Target sequence, sulfurtransferase complex subunit TusB from Moritella: MLHIIKSSPFSKNTFIDSLAYLNDGDAVIFIQDAVVITASQHKYAKILQDLTSQISIYTLSEDLKARGLKCILGKQVSYSEFVNLTTVHLQTQTWN

Starting binder sequence, a 118-residue nanobody (VHH): EVQLVESGGGLVQPGGSLTLSCAASGSISGVLLAAWYRQAPGKKRELVAGILSTGEIDYADSVKGRFTISRDNAKNSVYLQMNSLRAEDTAVYYCAVLLIKGRNNTHWGQGTLVTVSS

Predicted complex (target, then binder):
Amino acid sequence: MLHIIKSSPFSKNTFIDSLAYLNDGDAVIFIQDAVVITASQHKYAKILQDLTSQISIYTLSEDLKARGLKCILGKQVSYSEFVNLTTVHLQTQTWN
Amino acid sequence: EVQLVESGGGLVQPGGSLTLSCAASGSISGVLLAAWYRQAPGKKRELVAGILSTGEIDYADSVKGRFTISRDNAKNSVYLQMNSLRAEDTAVYYCAVLLIKGRNNTHWGQGTLVTVSS
């Protein structure tokens, strides 16, 4: 399953809520305001690093650029790569 | 495989208190998330409270100031102290823990019913 997270973890509990529904082989992509979670050292950074060993973690390059952010965790993907991710996963779940 | 058993649910009057307990069959010291969720009749399951492996705690806005989550790794247990209970807190409460092992990362309990009579 591909989990699509749209909201900043500093304004909503969406990231924490999504964690409880992760299964082996799932992927997570951060888009829109949620890209901040991959762009700075914060209280969730250790958990993200622990997850990268088991879960594929992506962040949308266009949304990082629009916000002047640089990715420090996870893998950057373009919008076209994001569209491809939505086709290779059997199901998608959007958060927010 | 970790098994979770919730207890402490029951019938309580508005303004009352309950303590929910979640006992794990194995160690929870390595979990990334220990959480309580609830599901009211006709509603989707919602996050109530969570403790991250970092020690950070988050609450749903509707329970802030009334509920307290805690964990005791030595007892392999997670707790939810519920104070100032309201009718809208009536739900089945589920314990969940996130472990990055096996096919399923998250383990869920069977739930314990909390009823707050109006």
């Amino acid at each position: 399953m591909l989990h699509i997270i749209k909201s900043s973890p500093f304004s909503k509990n969406t990231f924490i809520d999504s964690l409880a529904y992760l299964n082996d082989g799932d992927a997570v992509i951060f888009i829109q305001d949620a890209v901040v979670i991959t762009a700075s050292q914060h209280k969730y950074a250790k958990i993200l690093q622990d997850l990268t060993s088991q879960i594929s973690i992506y962040t949308l390059s266009e949304d990082l650029k629009a916000r002047g952010l640089k990715c420090i965790l996870g893998k950057q993907v373009s919008y076209s790569e994001f569209v491809n991710l939505t086709t290779v996963h059997l199901q998608t779940q959007t958060w927010n | 495989e970790v098994q979770l058993v919730e207890s402490g649910g029951g019938l309580v009057q508005p303004g009352g208190s309950l303590t929910l307990s979640c006992a794990a069959s194995g160690s929870i010291s390595g979990v990334l998330l220990a959480a309580w969720y609830r599901q009211a009749p006709g509603k989707k399951r919602e996050l109530v409270a969570g403790i991250l492996s970092t020690g950070e705690i988050d609450y749903a806005d509707s329970v802030k100031g009334r509920f307290t989550i805690s964990r005791d790794n030595a007892k392999n247990s997670v707790y939810l102290q519920m104070n100032s209970l309201r009718a809208e807190d009536t739900a089945v409460y589920y314990c969940a823990v996130l472990l990055i092992k096996g096919r399923n990362n998250t383990h869920w309990g069977q739930g314990t019913l909390v009823t707050v009579s109006s």

The site spanned two helical stretches of TusB, around Asn13 to Tyr21 and Tyr44 to Gln54, and their adjoining loops. It offered nonpolar surface at Ile16, Leu19, Ala20, Ile47 and Leu51, with polar groups alongside. The starting nanobody engaged it with all three CDRs and with framework residues Tyr37, Leu47 and Trp108. Numbering is sequential along each chain and follows no antibody scheme.

All structures and binding outcomes here were computed, and none was checked by experiment. Each candidate was built from and compared with the template, meaning the best design up to that point.

## Candidate 1: N105R

N105R versus the template in predicted binding: advantage to the template. Asn105 in CDR3 had rested against target Asn23. Arginine is longer and charged, but the candidate could not be placed reliably, so its contacts were unknown.

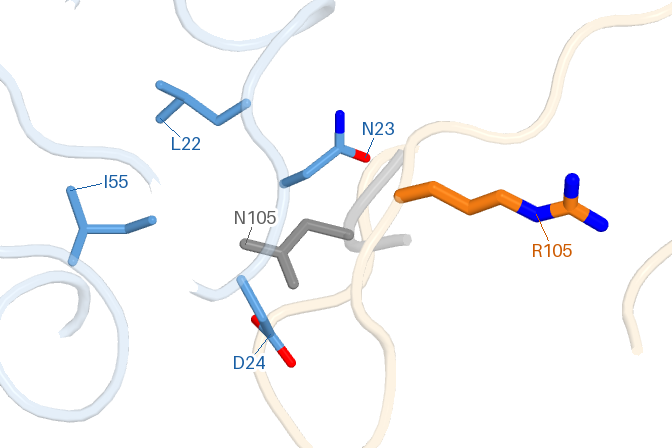
N105R near target Leu22, Asn23, Asp24 and Ile55, with the old side chain gray, the new one orange and target residues blue. In every panel, a dashed line is a polar contact in that particular model; the text counts only contacts that most of the models share.

## Candidate 2: L52V

Modelling of L52V against the target placed it below the template. Leu52 in CDR2 had bridged both helices through target Ile16, Tyr44 and Ile47. No dependable pose emerged, though valine may have been too short to span them.

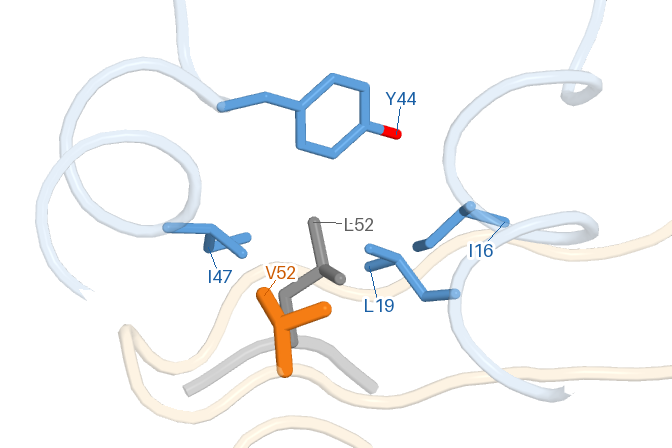
L52V beside target Ile16, Leu19, Tyr44 and Ile47.

## Candidate 3: L33V

The predicted effect of L33V was weaker binding. Leu33 in CDR1 had leaned on target Ile16. Valine's placement was uncertain, but since it is also nonpolar, its shorter reach or earlier branching was the plausible cost.

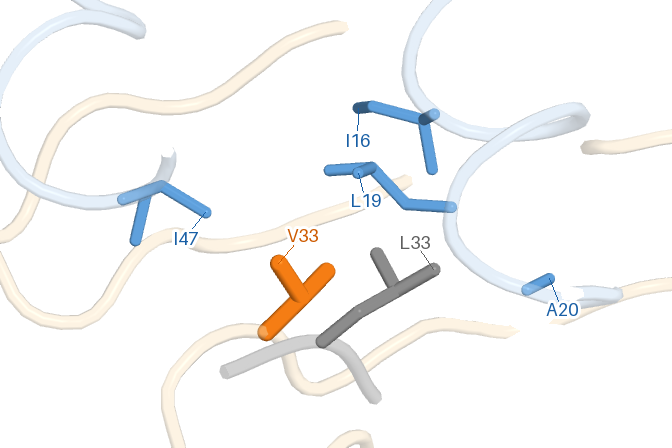
L33V beside target Ile16, Leu19, Ala20 and Ile47.

## Candidate 4: L33R

Between L33R and the template, predicted binding favored the template. The replacement put a charge where leucine had met target Ile16. The model settled on no clear arrangement, and shedding water from arginine beside nonpolar surface would probably be costly.

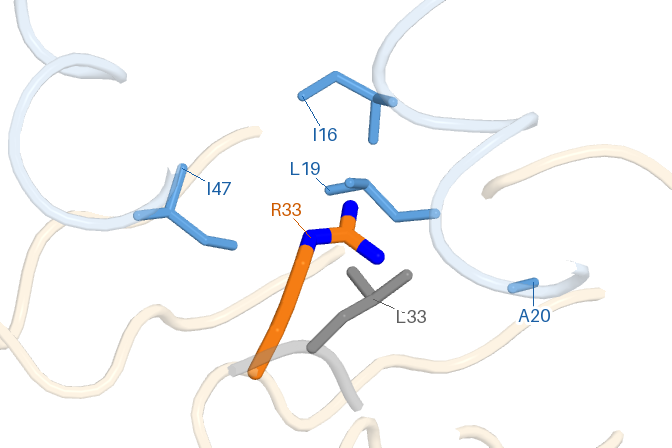
L33R beside target Ile16, Leu19, Ala20 and Ile47.

## Candidate 5: Y59F and N104D

Modelling placed Y59F with N104D below the template. Tyr59 in CDR2 had hydrogen-bonded to target Asn13 through its backbone, which phenylalanine could in principle also do. Asn104 in CDR3 had only grazed target Asn23. With no trustworthy structure and both changes made together, neither could be blamed alone.

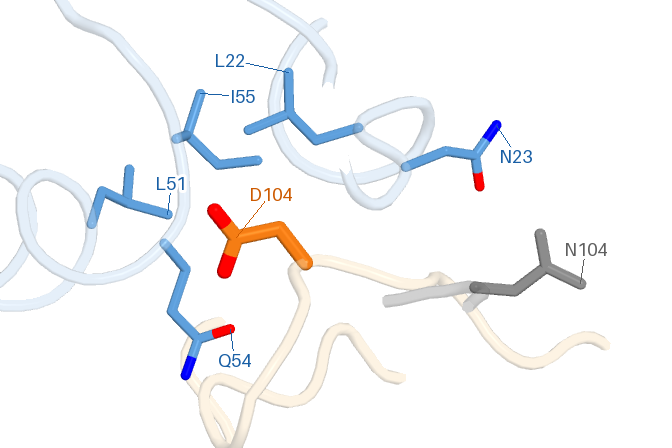
N104D, with the candidate laid onto the earlier design's pose, near target Leu22, Asn23, Leu51, Gln54 and Ile55.

## Candidate 6: N105K

N105K was expected to weaken binding. Whether lysine kept asparagine's contact with target Asn23 was unresolved. Together with the arginine result, this suggested that a long, positive side chain suited the position poorly, despite the nearby target Asp24.

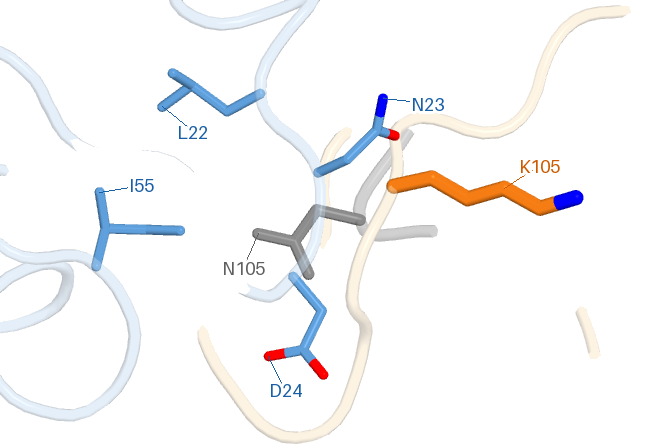
N105K, with the candidate laid onto the earlier design's pose, near target Leu22, Asn23, Asp24 and Ile55.

## Candidate 7: T106F

T106F versus the template: the computed advantage went to the template. Thr106 in CDR3 had both touched target Ala20 and hydrogen-bonded to its backbone. Phenylalanine has no hydroxyl and is much bulkier, and either could have mattered, although its geometry remained uncertain.

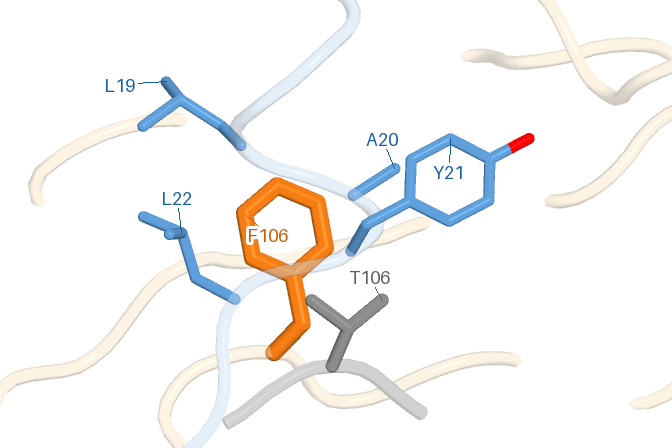
T106F beside target Leu19, Ala20, Tyr21 and Leu22.

## Candidate 8: L52F

The prediction for L52F fell below the template. No credible pose showed how the ring would meet leucine's partners, target Ile16, Tyr44 and Ile47. Since smaller valine had also lost, this spot seemed to depend on shape as well as nonpolar character.

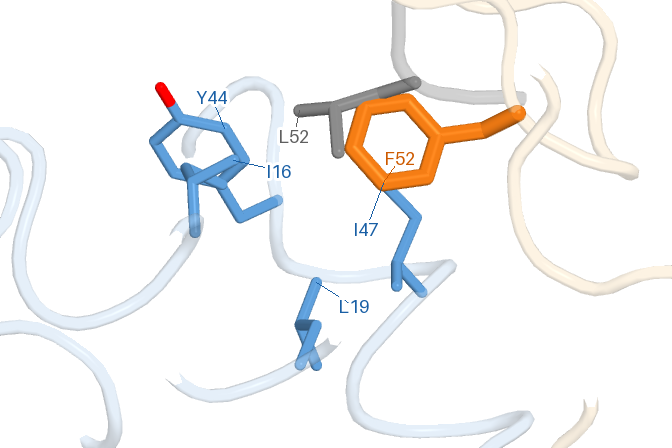
L52F beside target Ile16, Leu19, Tyr44 and Ile47.

## Candidate 9: I100T

The modelled effect of I100T was weaker binding. Ile100 in CDR3 had lain against target Leu51 and Gln54. Smaller, more polar threonine probably covered that surface less well, but its contacts could not be established.

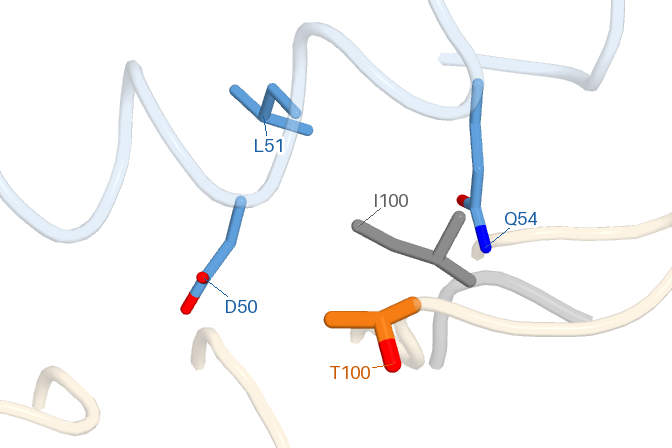
I100T beside target Asp50, Leu51 and Gln54.

## Candidate 10: N105T

Set against N105T, the template held the predicted advantage. The candidate's pose was too uncertain to show what became of the contact with target Asn23. Threonine is small and neutral, so length and charge could not explain every loss here. Asparagine's amide or its backbone preferences may have mattered.

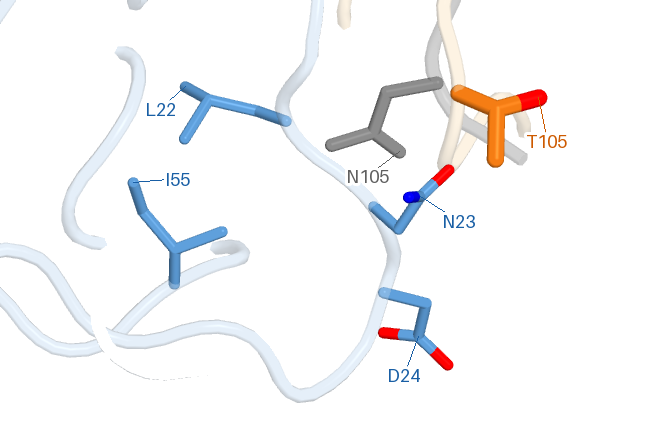
N105T near target Leu22, Asn23, Asp24 and Ile55.

## Candidate 11: N104L

Modelling placed N104L far above the template. Where asparagine had merely brushed target Asn23, leucine nestled against target Leu22, Asn23, Leu51 and Gln54, and its backbone hydrogen-bonded to target Asp24. Binder Ile100 lost its contact with target Leu51. Leucine apparently filled a partly nonpolar space between loop and helix, anchoring CDR3. This candidate became the template.

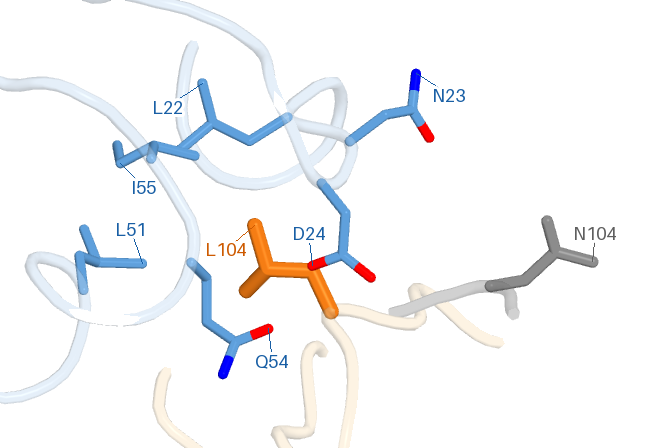
N104L, with the old binder laid onto the new pose, among target Leu22, Asn23, Asp24, Leu51, Gln54 and Ile55.

## Candidate 12: L104S

L104S was predicted to make binding much weaker. The candidate had no reliable placement, and small, polar serine could hardly reproduce leucine's packing against target Leu22, Asn23, Leu51 and Gln54. This supported the view that nonpolar bulk mattered here.

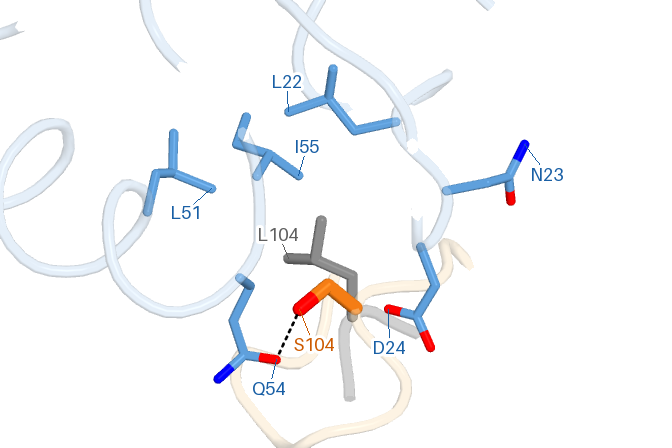
L104S among target Leu22, Asn23, Asp24, Leu51, Gln54 and Ile55.

## Candidate 13: L33K

L33K versus the template in predicted binding: a large advantage to the template. In this template, binder Leu33 sat against target Ala20. Lysine's position was undetermined, but as with arginine, a charge seemed ill suited to this nonpolar patch.

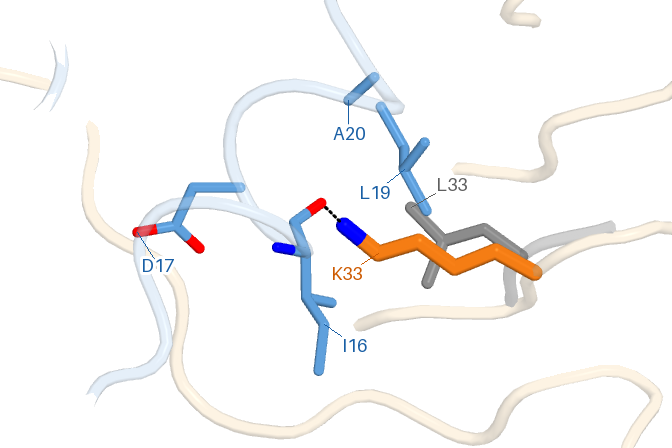
L33K beside target Ile16, Asp17, Leu19 and Ala20.

## Candidate 14: L104F

Computation ranked L104F below the template. Phenylalanine kept leucine's partners and a backbone hydrogen bond to target Asp24, and added packing against target Asp24 and Ile55. Binder Leu33 also gained target Leu19, and binder Ile100 gained target Asp50. These added contacts did not explain the loss, though the rigid ring may have fitted less comfortably.

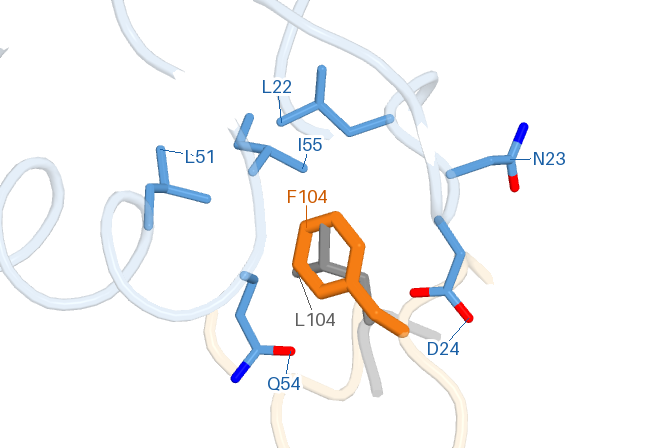
L104F among target Leu22, Asn23, Asp24, Leu51, Gln54 and Ile55.

## Candidate 15: G102K

G102K left expected binding about the same. Gly102 in CDR3 had only skimmed target Gln54, and lysine found no lasting partner, perhaps because it faced solvent. Binder Leu104 lost its contact with target Asn23 at no evident cost. The replacement was not carried forward.

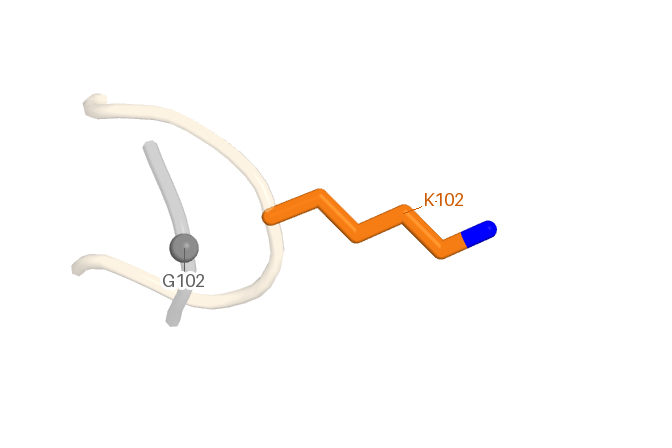
G102K, with no target residue close enough to be drawn.

## Candidate 16: L98V

L98V versus the template: the predicted advantage went to the candidate. Leu98 in CDR3 had touched target Leu19, whereas valine met target Ala20, and binder Ile100 picked up target Asp50 and Leu51. Binder Leu33 lost target Ala20, binder Asp58 lost target Ile16, and binder Tyr37 lost a hydrogen bond to target Asp17. These mixed changes gave no clear reason, although the smaller side chain may have let CDR3 settle better. The candidate became the template.

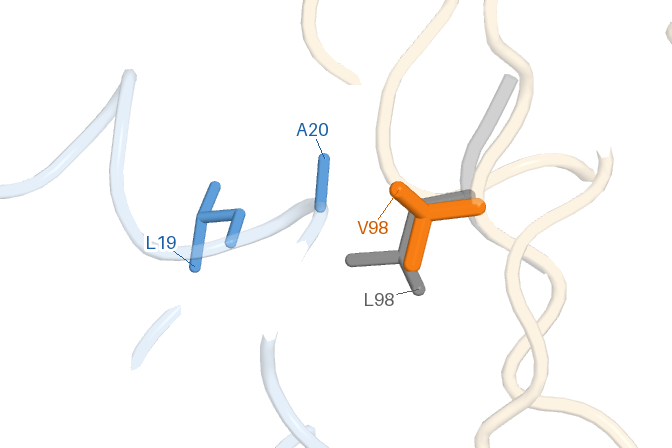
L98V beside target Leu19 and Ala20.

## Candidate 17: E56I and D58H

Modelling placed E56I with D58H above the template. In CDR2, Glu56 had packed against target Lys43 and formed a salt bridge with it. Isoleucine gave up the bridge but touched both target Lys43 and Tyr44. Binder Asp58 had made only glancing contact with target Asn13, Ile16 and Tyr44, while histidine hydrogen-bonded to Asn13 and Tyr44 and lay against Ile16 and Tyr44.

Elsewhere, binder Leu32 gained target Leu19, binder Tyr37 recovered its bond to target Asp17, and binder Leu104 lost target Leu51. Better coverage around target Tyr44 plausibly outweighed the losses, but neither replacement was tested alone. Both were kept.

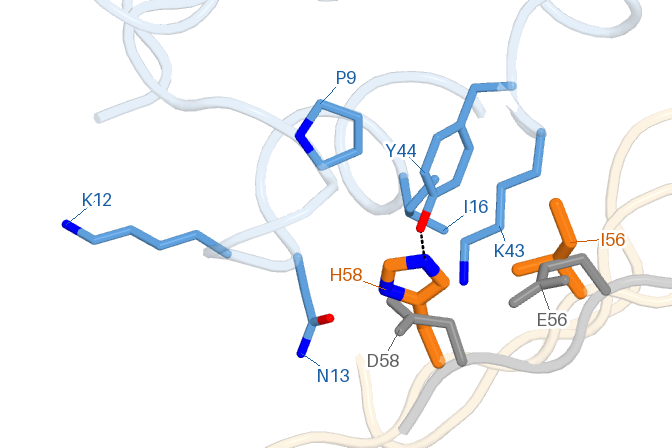
D58H and E56I near target Pro9, Lys12, Asn13, Ile16, Lys43 and Tyr44.

## The best design and what the target favored

Candidate 17 was the best overall, carrying E56I, D58H, L98V and N104L. Its predicted binding was far better than the start's, and its interface was modelled with confidence.

Final binder sequence: EVQLVESGGGLVQPGGSLTLSCAASGSISGVLLAAWYRQAPGKKRELVAGILSTGIIHYADSVKGRFTISRDNAKNSVYLQMNSLRAEDTAVYYCAVVLIKGRLNTHWGQGTLVTVSS

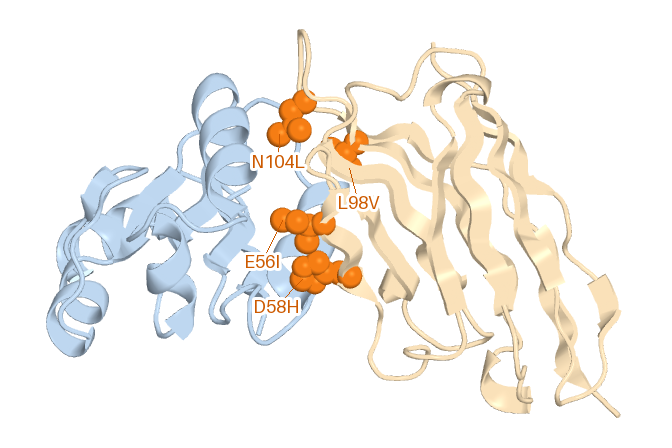
The whole final complex, with the target pale blue, the binder pale orange and side chains that differ from the start as orange spheres.

The predictions favored nonpolar side chains of well-matched size. The clearest case was binder position 104, beside target Leu22 and Asn23, where leucine beat phenylalanine and far outranked asparagine and serine. Along the helices, they favored binder Leu33 and Leu52 at target Ile16, binder Val98 at target Leu19 and Ala20, and binder Ile100 at target Leu51 and Gln54. Around target Tyr44, binder Ile56 and His58 were preferred as a pair over the acidic originals.

Hydrogen bonds framed this packing in the final model: binder Tyr37 to target Asp17, binder Arg45 to target Tyr21, and binder Thr106 to the backbone of target Ala20. The binder's backbone at Tyr59, Ile100 and Leu104 bonded to target Asn13, Gln54 and Asp24, respectively. Binder Leu32, Leu47, Thr54 and Trp108 added packing but, like Tyr37 and Arg45, were never varied.

The predictions disfavored positive charge or valine at binder position 33, a smaller or aromatic side chain at 52, threonine at 100 and phenylalanine at 106. They also favored keeping Asn105 over every alternative tried, and saw no benefit from lysine at 102. Fit appeared to matter more than bulk, and extra contacts alone did not ensure better predicted binding.